# Reading an antibody interface, mutant by mutant

Our starting design is an antibody Fv modelled against a largely helical surface of a polymerase nucleotidyl transferase domain-containing protein from Methanothrix. Every structure and every effect on binding here comes from computational prediction, not from measurement.

Target sequence: MQFLAEPSWKKRVLGVLLYGSWARGDAGPDSDIDLCLVAPVAEDRAGLWREFVSHLRSEKYDLRIFEILPLYIKMAVIEEGSVLWSRDILELYEYFYPFRREWDDQKHRHTLSAGEVKELISAARRTRAGGGP

Starting design: VH: QVQLVQSGAEVKKPGSSVKVSCKASGYNFAVKKTHWVRQAPGQGLEWMGEILARNGETDYNQRFKGRVTITADESTSTAYMELSSLRSEDTAVYYCARFKGIPVLILDIWGQGTLVTVSS VL: DIVMTQTPLSLSVTPGQPASISCRSSQSLVLPRGFSVLHWYLQKPGQSPQLLIYEASTRFSGVPDRFSGSGSGTDFTLKISRVEAEDVGVYYCMQTHQSPWTFGQGTKLEIK

Predicted complex (target, then binder):
């Protein structure tokens, strides 16, 4: 991740998080490495995604763009994730705070059914194709 | 069972060094920062510094910079704190703690503490 | 460095009575979105510190609801509505707004 220290990357990327089984510590050797790129001010997220992917050396990486994920997936990243890199940890923490508040409001209003959860997961996977961006 | 287990108590002479270990289990040690905090007998808590094992990046309390070295070994999930040029005022219990980082900026898991006694 | 000042430094409380501990910071701990990165820890005798309250007012998992936190900016309060024997120990406020992270001096709570 050394390239993230360069000024052009620091301007566009607020953070890179590991989530999923590797963040939890329960990954097997064949598990995908789930990465989330946080880029609140990027003008061309699709281009940024392609640039980032060009630095990855394995097909095991599954790169997502935080800003285009549905809220429940954003919250999974926030709650489960580990920060691999951030230009400023306080800035990242503050950026995540509104999503934490919105999520608390939504979960108080209803509990998702199994079908709703499945559809949300399917939509998030399609975001990877469209956000492959 | 997320936990941090520290090395045992040590007795040291002034001018020597001590290296305290902190072994993590139950989580991905490499991507969570480990912090060190000390407490002299009958005194309050004092933050010493932090490390991210993945890249070796550290931040030190300026009060200890020059005497404290924090390191980590990913392969053993172990962080280390070494304090050099020991004085009697360095007698303290030394804690390691995990920095949660997100969603909140807290130290959520603490080791059991390691007593280091510095005496002539 | 942000200086954290606790008052009182010692409390002696009859079981079942309330307790209140104040923490003041030398600089504002408020982030631009309006919340404070101020946390409360309890160190029971012979134990490691344990988190009680984070972000000034949010109880950590497993913490009884008799503990509450309030305040913003530079002035913060920890309250225990009914003190129990298991609450004995030293209470610390801590800030994570600016490195170095700093703690208050501690407030020792004893049972009368």
């Amino acid at each position: 991740m050394q390239f993230l220290a360069e000024p052009s990357w620091k301007k566009r990327v607020l953070g890179v998080l590991l989530y999923g089984s590797w963040a939890r510590g329960d990954a097997g050797p064949d598990s995908d490495i789930d990465l989330c790129l946080v880029a609140p001010v990027a003008e061309d997220r699709a281009g940024l995604w392609r640039e980032f992917v060009s630095h990855l050396r394995s097909e095991k990486y599954d790169l997502r763009i935080f800003e285009i994920l549905p809220l429940y997936i954003k919250m999974a990243v926030i709650e489960e994730g580990s920060v691999l890199w951030s230009r400023d940890i306080l800035e990242l923490y503050e950026y995540f705070y509104p999503f934490r508040r919105e999520w608390d409001d939504q979960k108080h209003r209803h509990t998702l059914s199994a079908g709703e959860v499945k559809e949300l997961i399917s939509a998030a996977r399609r975001t990877r194709a469209g956000g492959g961006p | 069972q997320v936990q941090l287990v520290q090395s045992g108590a040590e007795v040291k002479k002034p001018g020597s060094s001590v290296k305290v270990s902190c072994k993590a289990s139950g989580y991905n040690f490499a991507v969570k920062k480990t912090h060190w905090v000390r407490q002299a007998p009958g005194q309050g808590l004092e933050w010493m510094g932090e490390i991210l094992a993945r890249n070796g990046e550290t931040d030190y309390n300026q009060r200890f910079k020059g005497r404290v070295t924090i390191t980590a070994d990913e392969s053993t999930s172990t962080a280390y704190m070494e304090l050099s040029s020991l004085r009697s005022e360095d007698t303290a219990v030394y804690y390691c703690a995990r920095f949660k980082g997100i969603p909140v900026l807290i130290l959520d898991i603490w080791g059991q503490g390691t007593l280091v006694t510095v005496s002539s | 460095d942000i200086v954290m000042t606790q008052t009182p430094l010692s409390l002696s409380v009859t079981p079942g009575q309330p307790a209140s501990i104040s923490c003041r910071s030398s600089q504002s701990l408020v982030l631009p979105r309006g919340f404070s990165v101020l946390h409360w820890y309890l160190q029971k005798p012979g134990q490691s510190p344990q988190l009680l309250i984070y972000e000034a007012s949010t109880r950590f998992s497993g913490v009884p609801d008799r503990f509450s936190g309030s305040g913003s900016g530079t002035d913060f309060t920890l309250k225990i509505s009914r003190v129990e024997a298991e609450d004995v120990g030293v209470y610390y406020c801590m800030q994570t707004h600016q490195s170095p992270w700093t703690f208050g001096q501690g407030t020792k709570l004893e049972i009368k």

The prefixes H: and L: mark the antibody's heavy and light chains, each numbered sequentially. Target residues carry no prefix.

Target Y93 is surrounded by H:V104, H:L105, L:L31, L:F35 and L:V37. L:E55 hydrogen-bonds to it and forms a salt bridge with R100, which also bonds to the backbone of H:P103. Nearby, H:I102 lies against I78, V83 and F96, while L:P32 and L:R33 meet E94. In CDR-H1, H:V31 rests on L18, S82 and L84, and H:N28 and H:K32 bond to the backbones of W22 and G81, respectively.

## Mutant 1

What happens when L:R33L exchanges a charged CDR-L1 side chain for a hydrophobic one?

Result: Predicted binding is essentially unchanged, and we keep the starting design. Leucine loses arginine's hydrogen bond to the E94 backbone but retains its own backbone bond to E94 and the packing against E94 and P98. L:F35 also gains contact with E94. The positive charge appears dispensable.

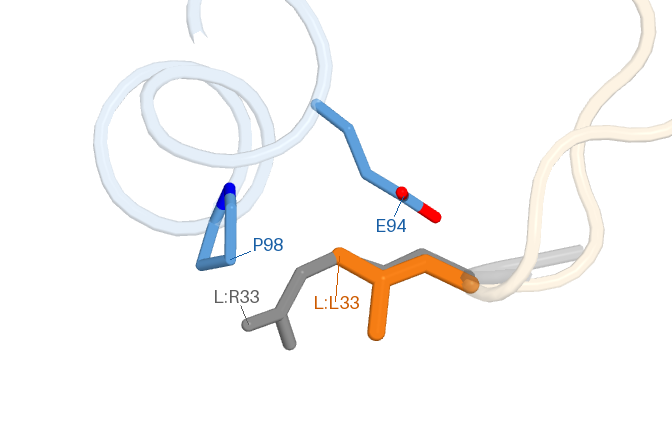
L:R33L beside E94 and P98, with the old side chain gray, the new one orange and target residues blue. Dashes in these pictures mark polar contacts in a single prediction; the text follows the consensus of the predictions, so the two can differ.

## Mutant 2

How does the interface respond to two larger side chains, H:V31H+H:G101L?

Result: The pair is computed to be unfavorable and is dropped. Beforehand, H:V31 touches L18, S82 and L84, while H:G101 has no consistent target contact. The mutant cannot be placed reliably, so its contacts cannot tell us which substitution is responsible.

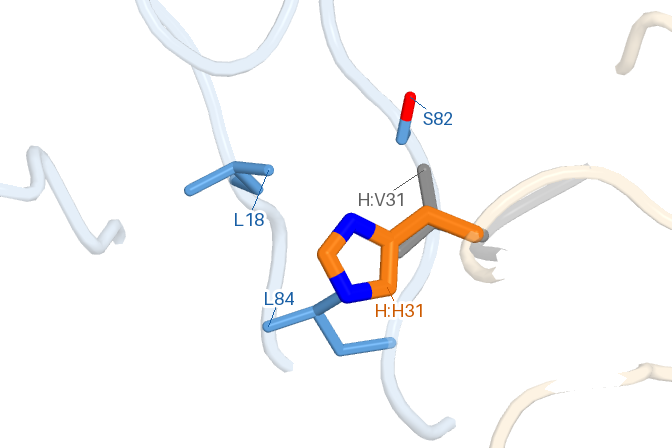
H:V31H with target L18, S82 and L84.

## Mutant 3

What does H:G101S, a small polar addition to CDR-H3, do alone?

Result: The calculation is indifferent, and glycine stays. Serine reaches I89, so there seems to be room for a small side chain, but a new contact need not bring a predicted gain.

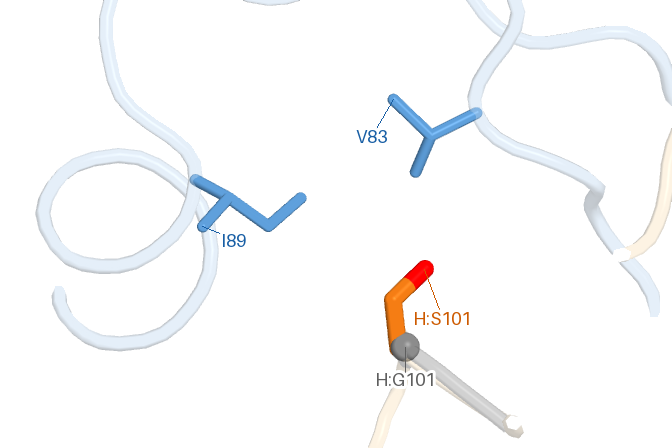
H:G101S with target V83 and I89.

## Mutant 4

What follows when L:F35V replaces an aromatic ring in CDR-L1 with a short, branched side chain?

Result: This is a better predicted binder and becomes the best design so far. Phenylalanine touches Y93 and Y97, whereas valine here touches only Y97. The H:K32 bond to G81 and the packing of L:E55 against Y93 also disappear. A compact residue may fit more comfortably beside the tyrosines, but the contacts alone do not explain the gain.

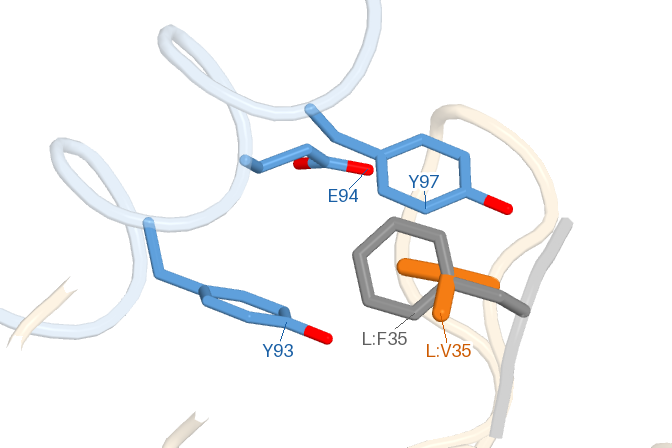
L:F35V with target Y93, E94 and Y97.

## Mutant 5

Suppose L:R33Y+L:E55Q removes a charge from each of two light-chain loops. What should we expect?

Result: The pair is predicted to destabilize the complex greatly and is set aside. No reliable binding geometry emerges. In the best design so far, L:R33 meets E94 and P98, while L:E55 links Y93 and R100. Glutamine cannot form the salt bridge to R100, a plausible cost, although the bulky tyrosine may also contribute.

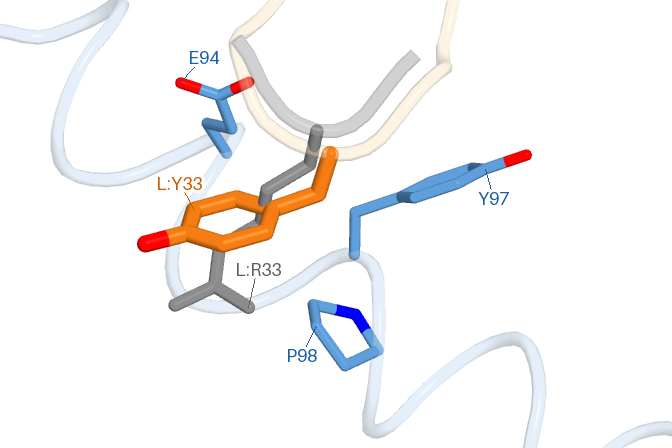
L:R33Y, overlaid on the earlier design's pose, with target E94, Y97 and P98.

## Mutant 6

Does shortening a CDR-H2 side chain with H:L52V matter?

Result: The two designs are about level by the score, so leucine remains. It only grazes V83 and L84, and valine makes no persistent contact. There is probably little interaction here to lose.

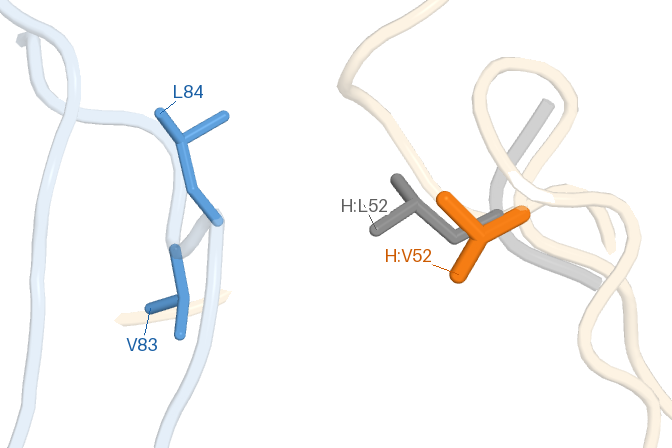
H:L52V with target V83 and L84.

## Mutant 7

How does H:V31Q+L:Y54D fare, with an amide in CDR-H1 and an acid in the light-chain framework?

Result: The calculation disfavors it, and neither substitution is kept. Glutamine holds on to L18 and S82 but loses L84, while aspartate gives up tyrosine's faint contact with R100. Poorer hydrophobic packing or an extra negative charge beside L:E55 could be responsible, and we cannot separate them.

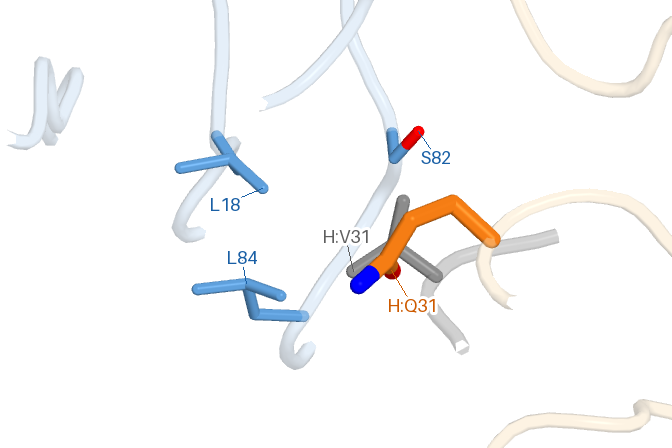
H:V31Q with target L18, S82 and L84.

## Mutant 8

What about L:R33P+L:E55D, which constrains CDR-L1 and shortens the CDR-L2 acid?

Result: This is a far poorer predicted binder, and we discard it. The mutant has no dependable placement, so we cannot follow the former contacts with E94, P98, Y93 and R100. Aspartate may be too short to link Y93 and R100. Proline, lacking a backbone NH, may disrupt the bond to E94.

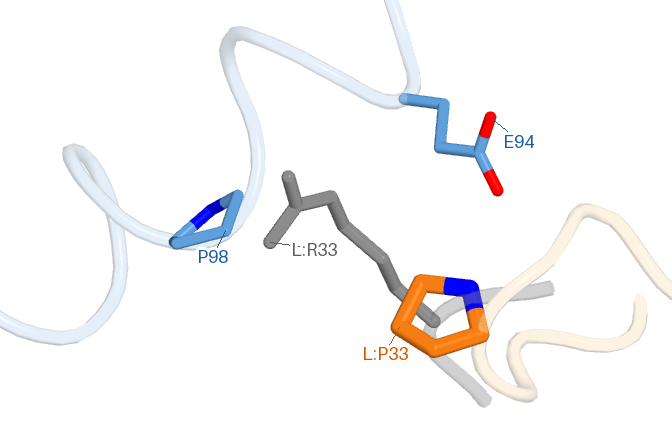
L:R33P with target E94 and P98.

## Mutant 9

What does H:V31H do without a partner substitution?

Result: It is computed to be roughly neutral, and valine stays. Histidine retains S82 but loses L18 and L84. Elsewhere, H:R54 bonds to the L84 backbone and L:G34 and L:V35 engage E94, while L:P32 loses E94 and L:R33 loses P98. These shifts may cancel. They also cast suspicion on H:G101L, or the combination, in mutant 2, although the background now differs.

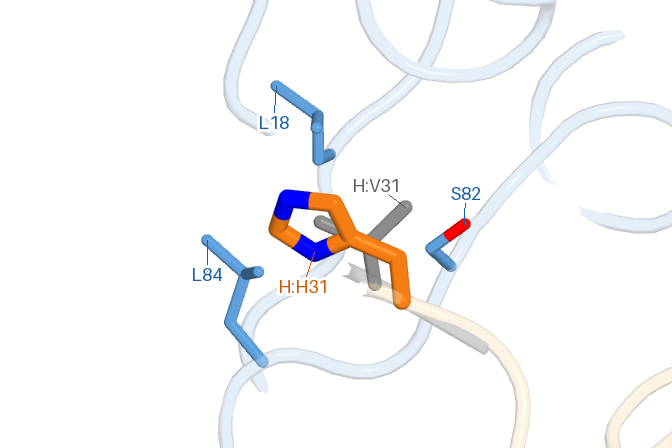
H:V31H with target L18, S82 and L84.

## Mutant 10

Which way does H:I102P+L:H97L, altering both CDR3 loops, move the prediction?

Result: The pair is predicted to stabilize the complex, and both substitutions enter the best design so far. Proline keeps isoleucine's contacts with V83, I89 and F96 while giving up L92 and Y93, and L:V37 also loses its packing against Y93. L:L97 settles against L90, which histidine only skims. That hydrophobic match may help, as may a stiffer CDR-H3, but neither substitution can take sole credit.

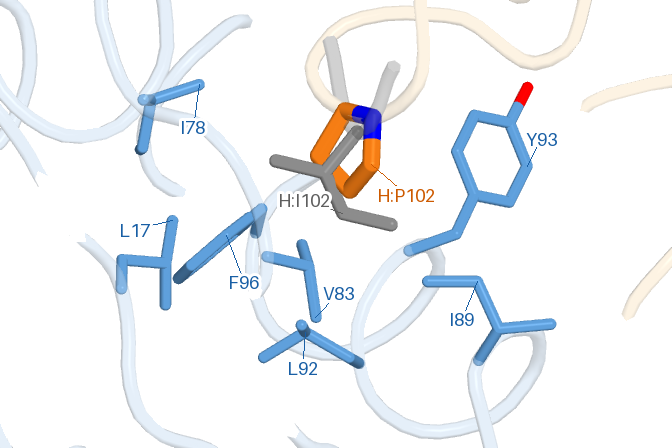
H:I102P with target L17, I78, V83, I89, L92, Y93 and F96.

## Mutant 11

CDR-H3 now has consecutive prolines. What if H:P103G makes the second a glycine?

Result: The substitution is favored by the calculation and carried forward. Proline's packing against I78, E79 and R100 vanishes, but the backbone hydrogen bond to R100 survives, and H:P102 gains L92. Glycine's flexibility may let its neighbor sit more snugly on the hydrophobic surface.

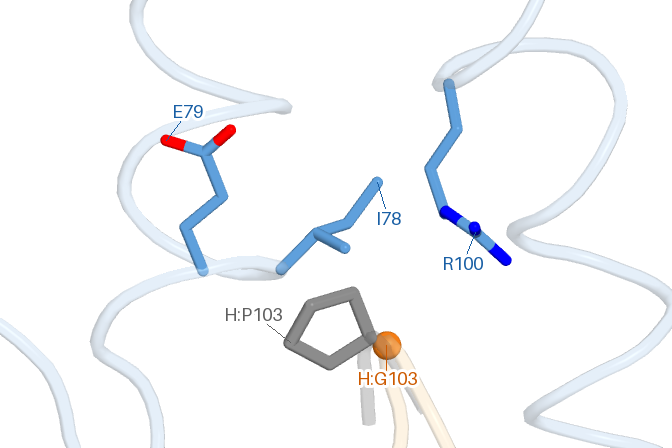
H:P103G with target I78, E79 and R100.

## Mutant 12

How does the same loop respond to an acid followed by proline, H:P102E+H:G103P?

Result: This mutant is far inferior by the score and goes no further. Glutamate keeps V83 and adds S82 but loses L92 and F96. Proline preserves the R100 bond and packs against I78 and R100, while H:K32 regains its G81 bond and L:E55 its Y93 packing. A charge on a hydrophobic patch is probably costly, but the pair also undoes the preceding gain.

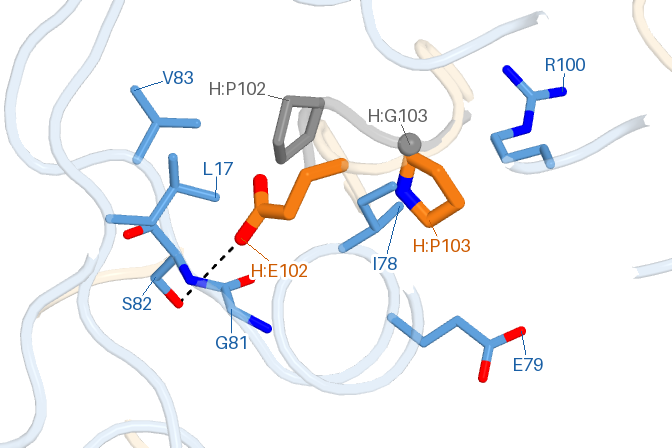
H:P102E+H:G103P with target L17, I78, E79, G81, S82, V83 and R100.

## Mutant 13

What comes of moving CDR-L1's positive charge one position with L:P32K+L:R33S?

Result: Predicted binding hardly moves, and the pair is not adopted. L:K32 trades proline's packing against E94 for a backbone hydrogen bond. L:S33 keeps its backbone bond and packing with E94, bonds to that residue through its hydroxyl, and touches Y97 instead of P98. Arginine's bond to the E94 backbone is lost, and the exchanges seem to balance.

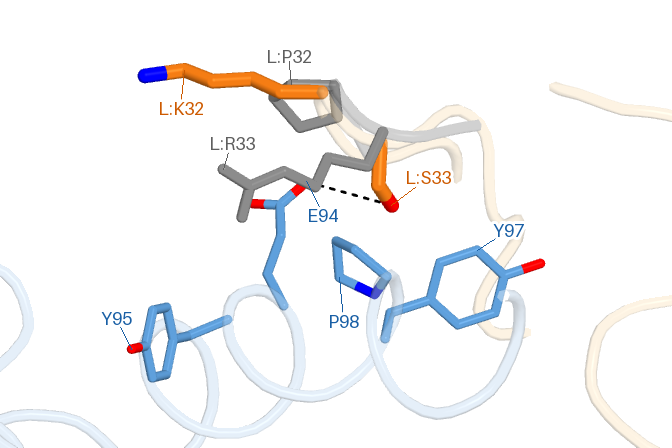
L:P32K+L:R33S with target E94, Y95, Y97 and P98.

## Mutant 14

And if L:P32S alone puts a hydroxyl in this loop?

Result: The calculation shows no clear preference, so proline stays. Serine replaces packing against E94 with backbone and side-chain hydrogen bonds to it. Such bonds compete with water, which may explain why they bring no net benefit.

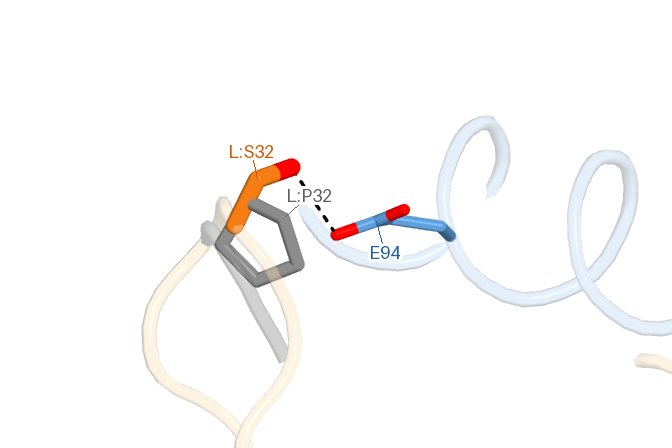
L:P32S with target E94.

## Mutant 15

What do we get from H:L52F+L:R33S, enlarging one side chain and shrinking another?

Result: The combination is superior by the score and becomes the best design so far. Phenylalanine brushes V83 and L84, where leucine in the preceding design brushes only V83. Serine bonds to E94 through backbone and hydroxyl, and packs against Y97 in place of arginine's E94 and P98. L:P32 also loses its E94 packing. Since L:R33S is neutral alongside L:P32K, phenylalanine may matter, but its contacts are slight and neither substitution is tested alone.

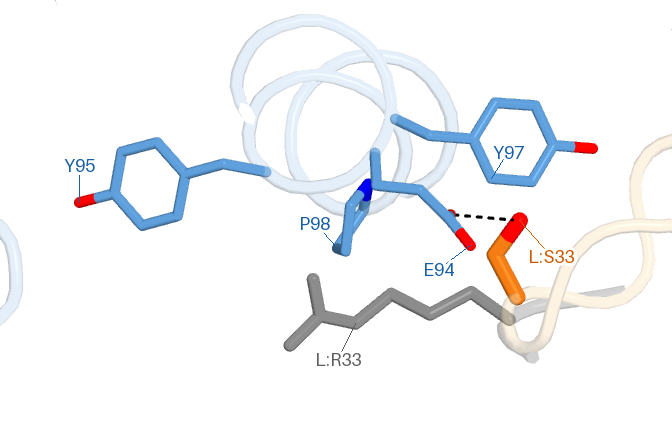
L:R33S with target E94, Y95, Y97 and P98.

## Mutant 16

What is the effect of adding bulk to both CDR1 loops with H:V31Y+L:V37M?

Result: The pair is computed to be unfavorable and is left out. Tyrosine retains L18 and L84 and exchanges S82 packing for a backbone hydrogen bond. Methionine lies against Y93, which valine scarcely reaches, but L:L97 loses L90. The larger residues may shift the antibody enough to sacrifice that contact.

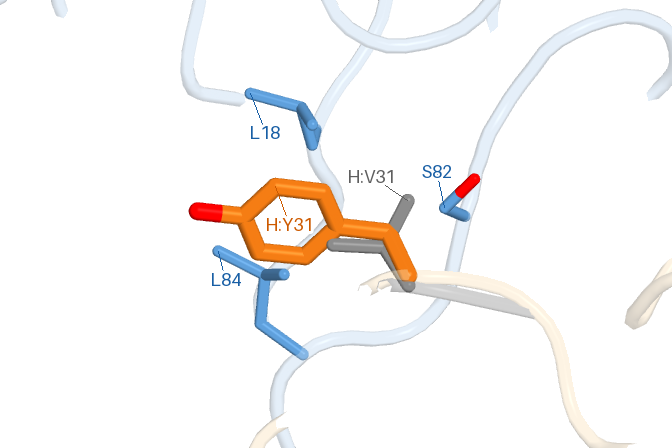
H:V31Y with target L18, S82 and L84.

## What does this target want from a binder?

The best design overall is mutant 15, a far better predicted binder than the start, with a confidently modelled interface. It carries H:L52F+H:I102P+H:P103G+L:R33S+L:F35V+L:H97L.

Final design: VH: QVQLVQSGAEVKKPGSSVKVSCKASGYNFAVKKTHWVRQAPGQGLEWMGEIFARNGETDYNQRFKGRVTITADESTSTAYMELSSLRSEDTAVYYCARFKGPGVLILDIWGQGTLVTVSS VL: DIVMTQTPLSLSVTPGQPASISCRSSQSLVLPSGVSVLHWYLQKPGQSPQLLIYEASTRFSGVPDRFSGSGSGTDFTLKISRVEAEDVGVYYCMQTLQSPWTFGQGTKLEIK

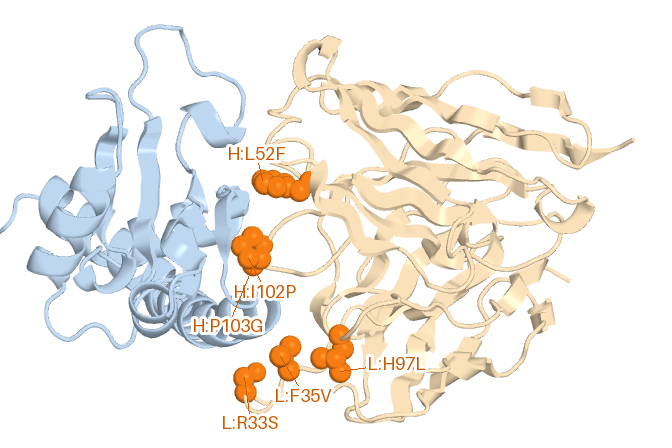
The whole final complex, with the target pale blue, the binder pale orange and side chains that differ from the start as orange spheres.

The predictions favor hydrophobic side chains of modest size across the interface: H:P102 against V83, L92 and F96, L:L97 against L90, and H:L105, L:L31 and L:V35 around Y93. H:V31 suits L18, S82 and L84, though histidine is tolerated. H:F52 sits at the margin, its contribution uncertain.

Among polar contacts, the favored design keeps L:E55 between Y93 and R100 and H:N28 on the W22 backbone. Glycine is preferred to proline at H:103, where the backbone bonds to R100. At L:33, the recurring feature is a backbone bond to E94, with no apparent need for a positive charge.

The predictions argue against an acid at H:102, shortening or neutralizing L:E55, proline or tyrosine at L:33, and leucine at H:101. They also disfavor H:V31Q+L:Y54D and H:V31Y+L:V37M. All these warnings come from paired substitutions, so blame on any single residue remains an inference. On this surface, the calculation appears to reward fit more than added bulk or extra contacts.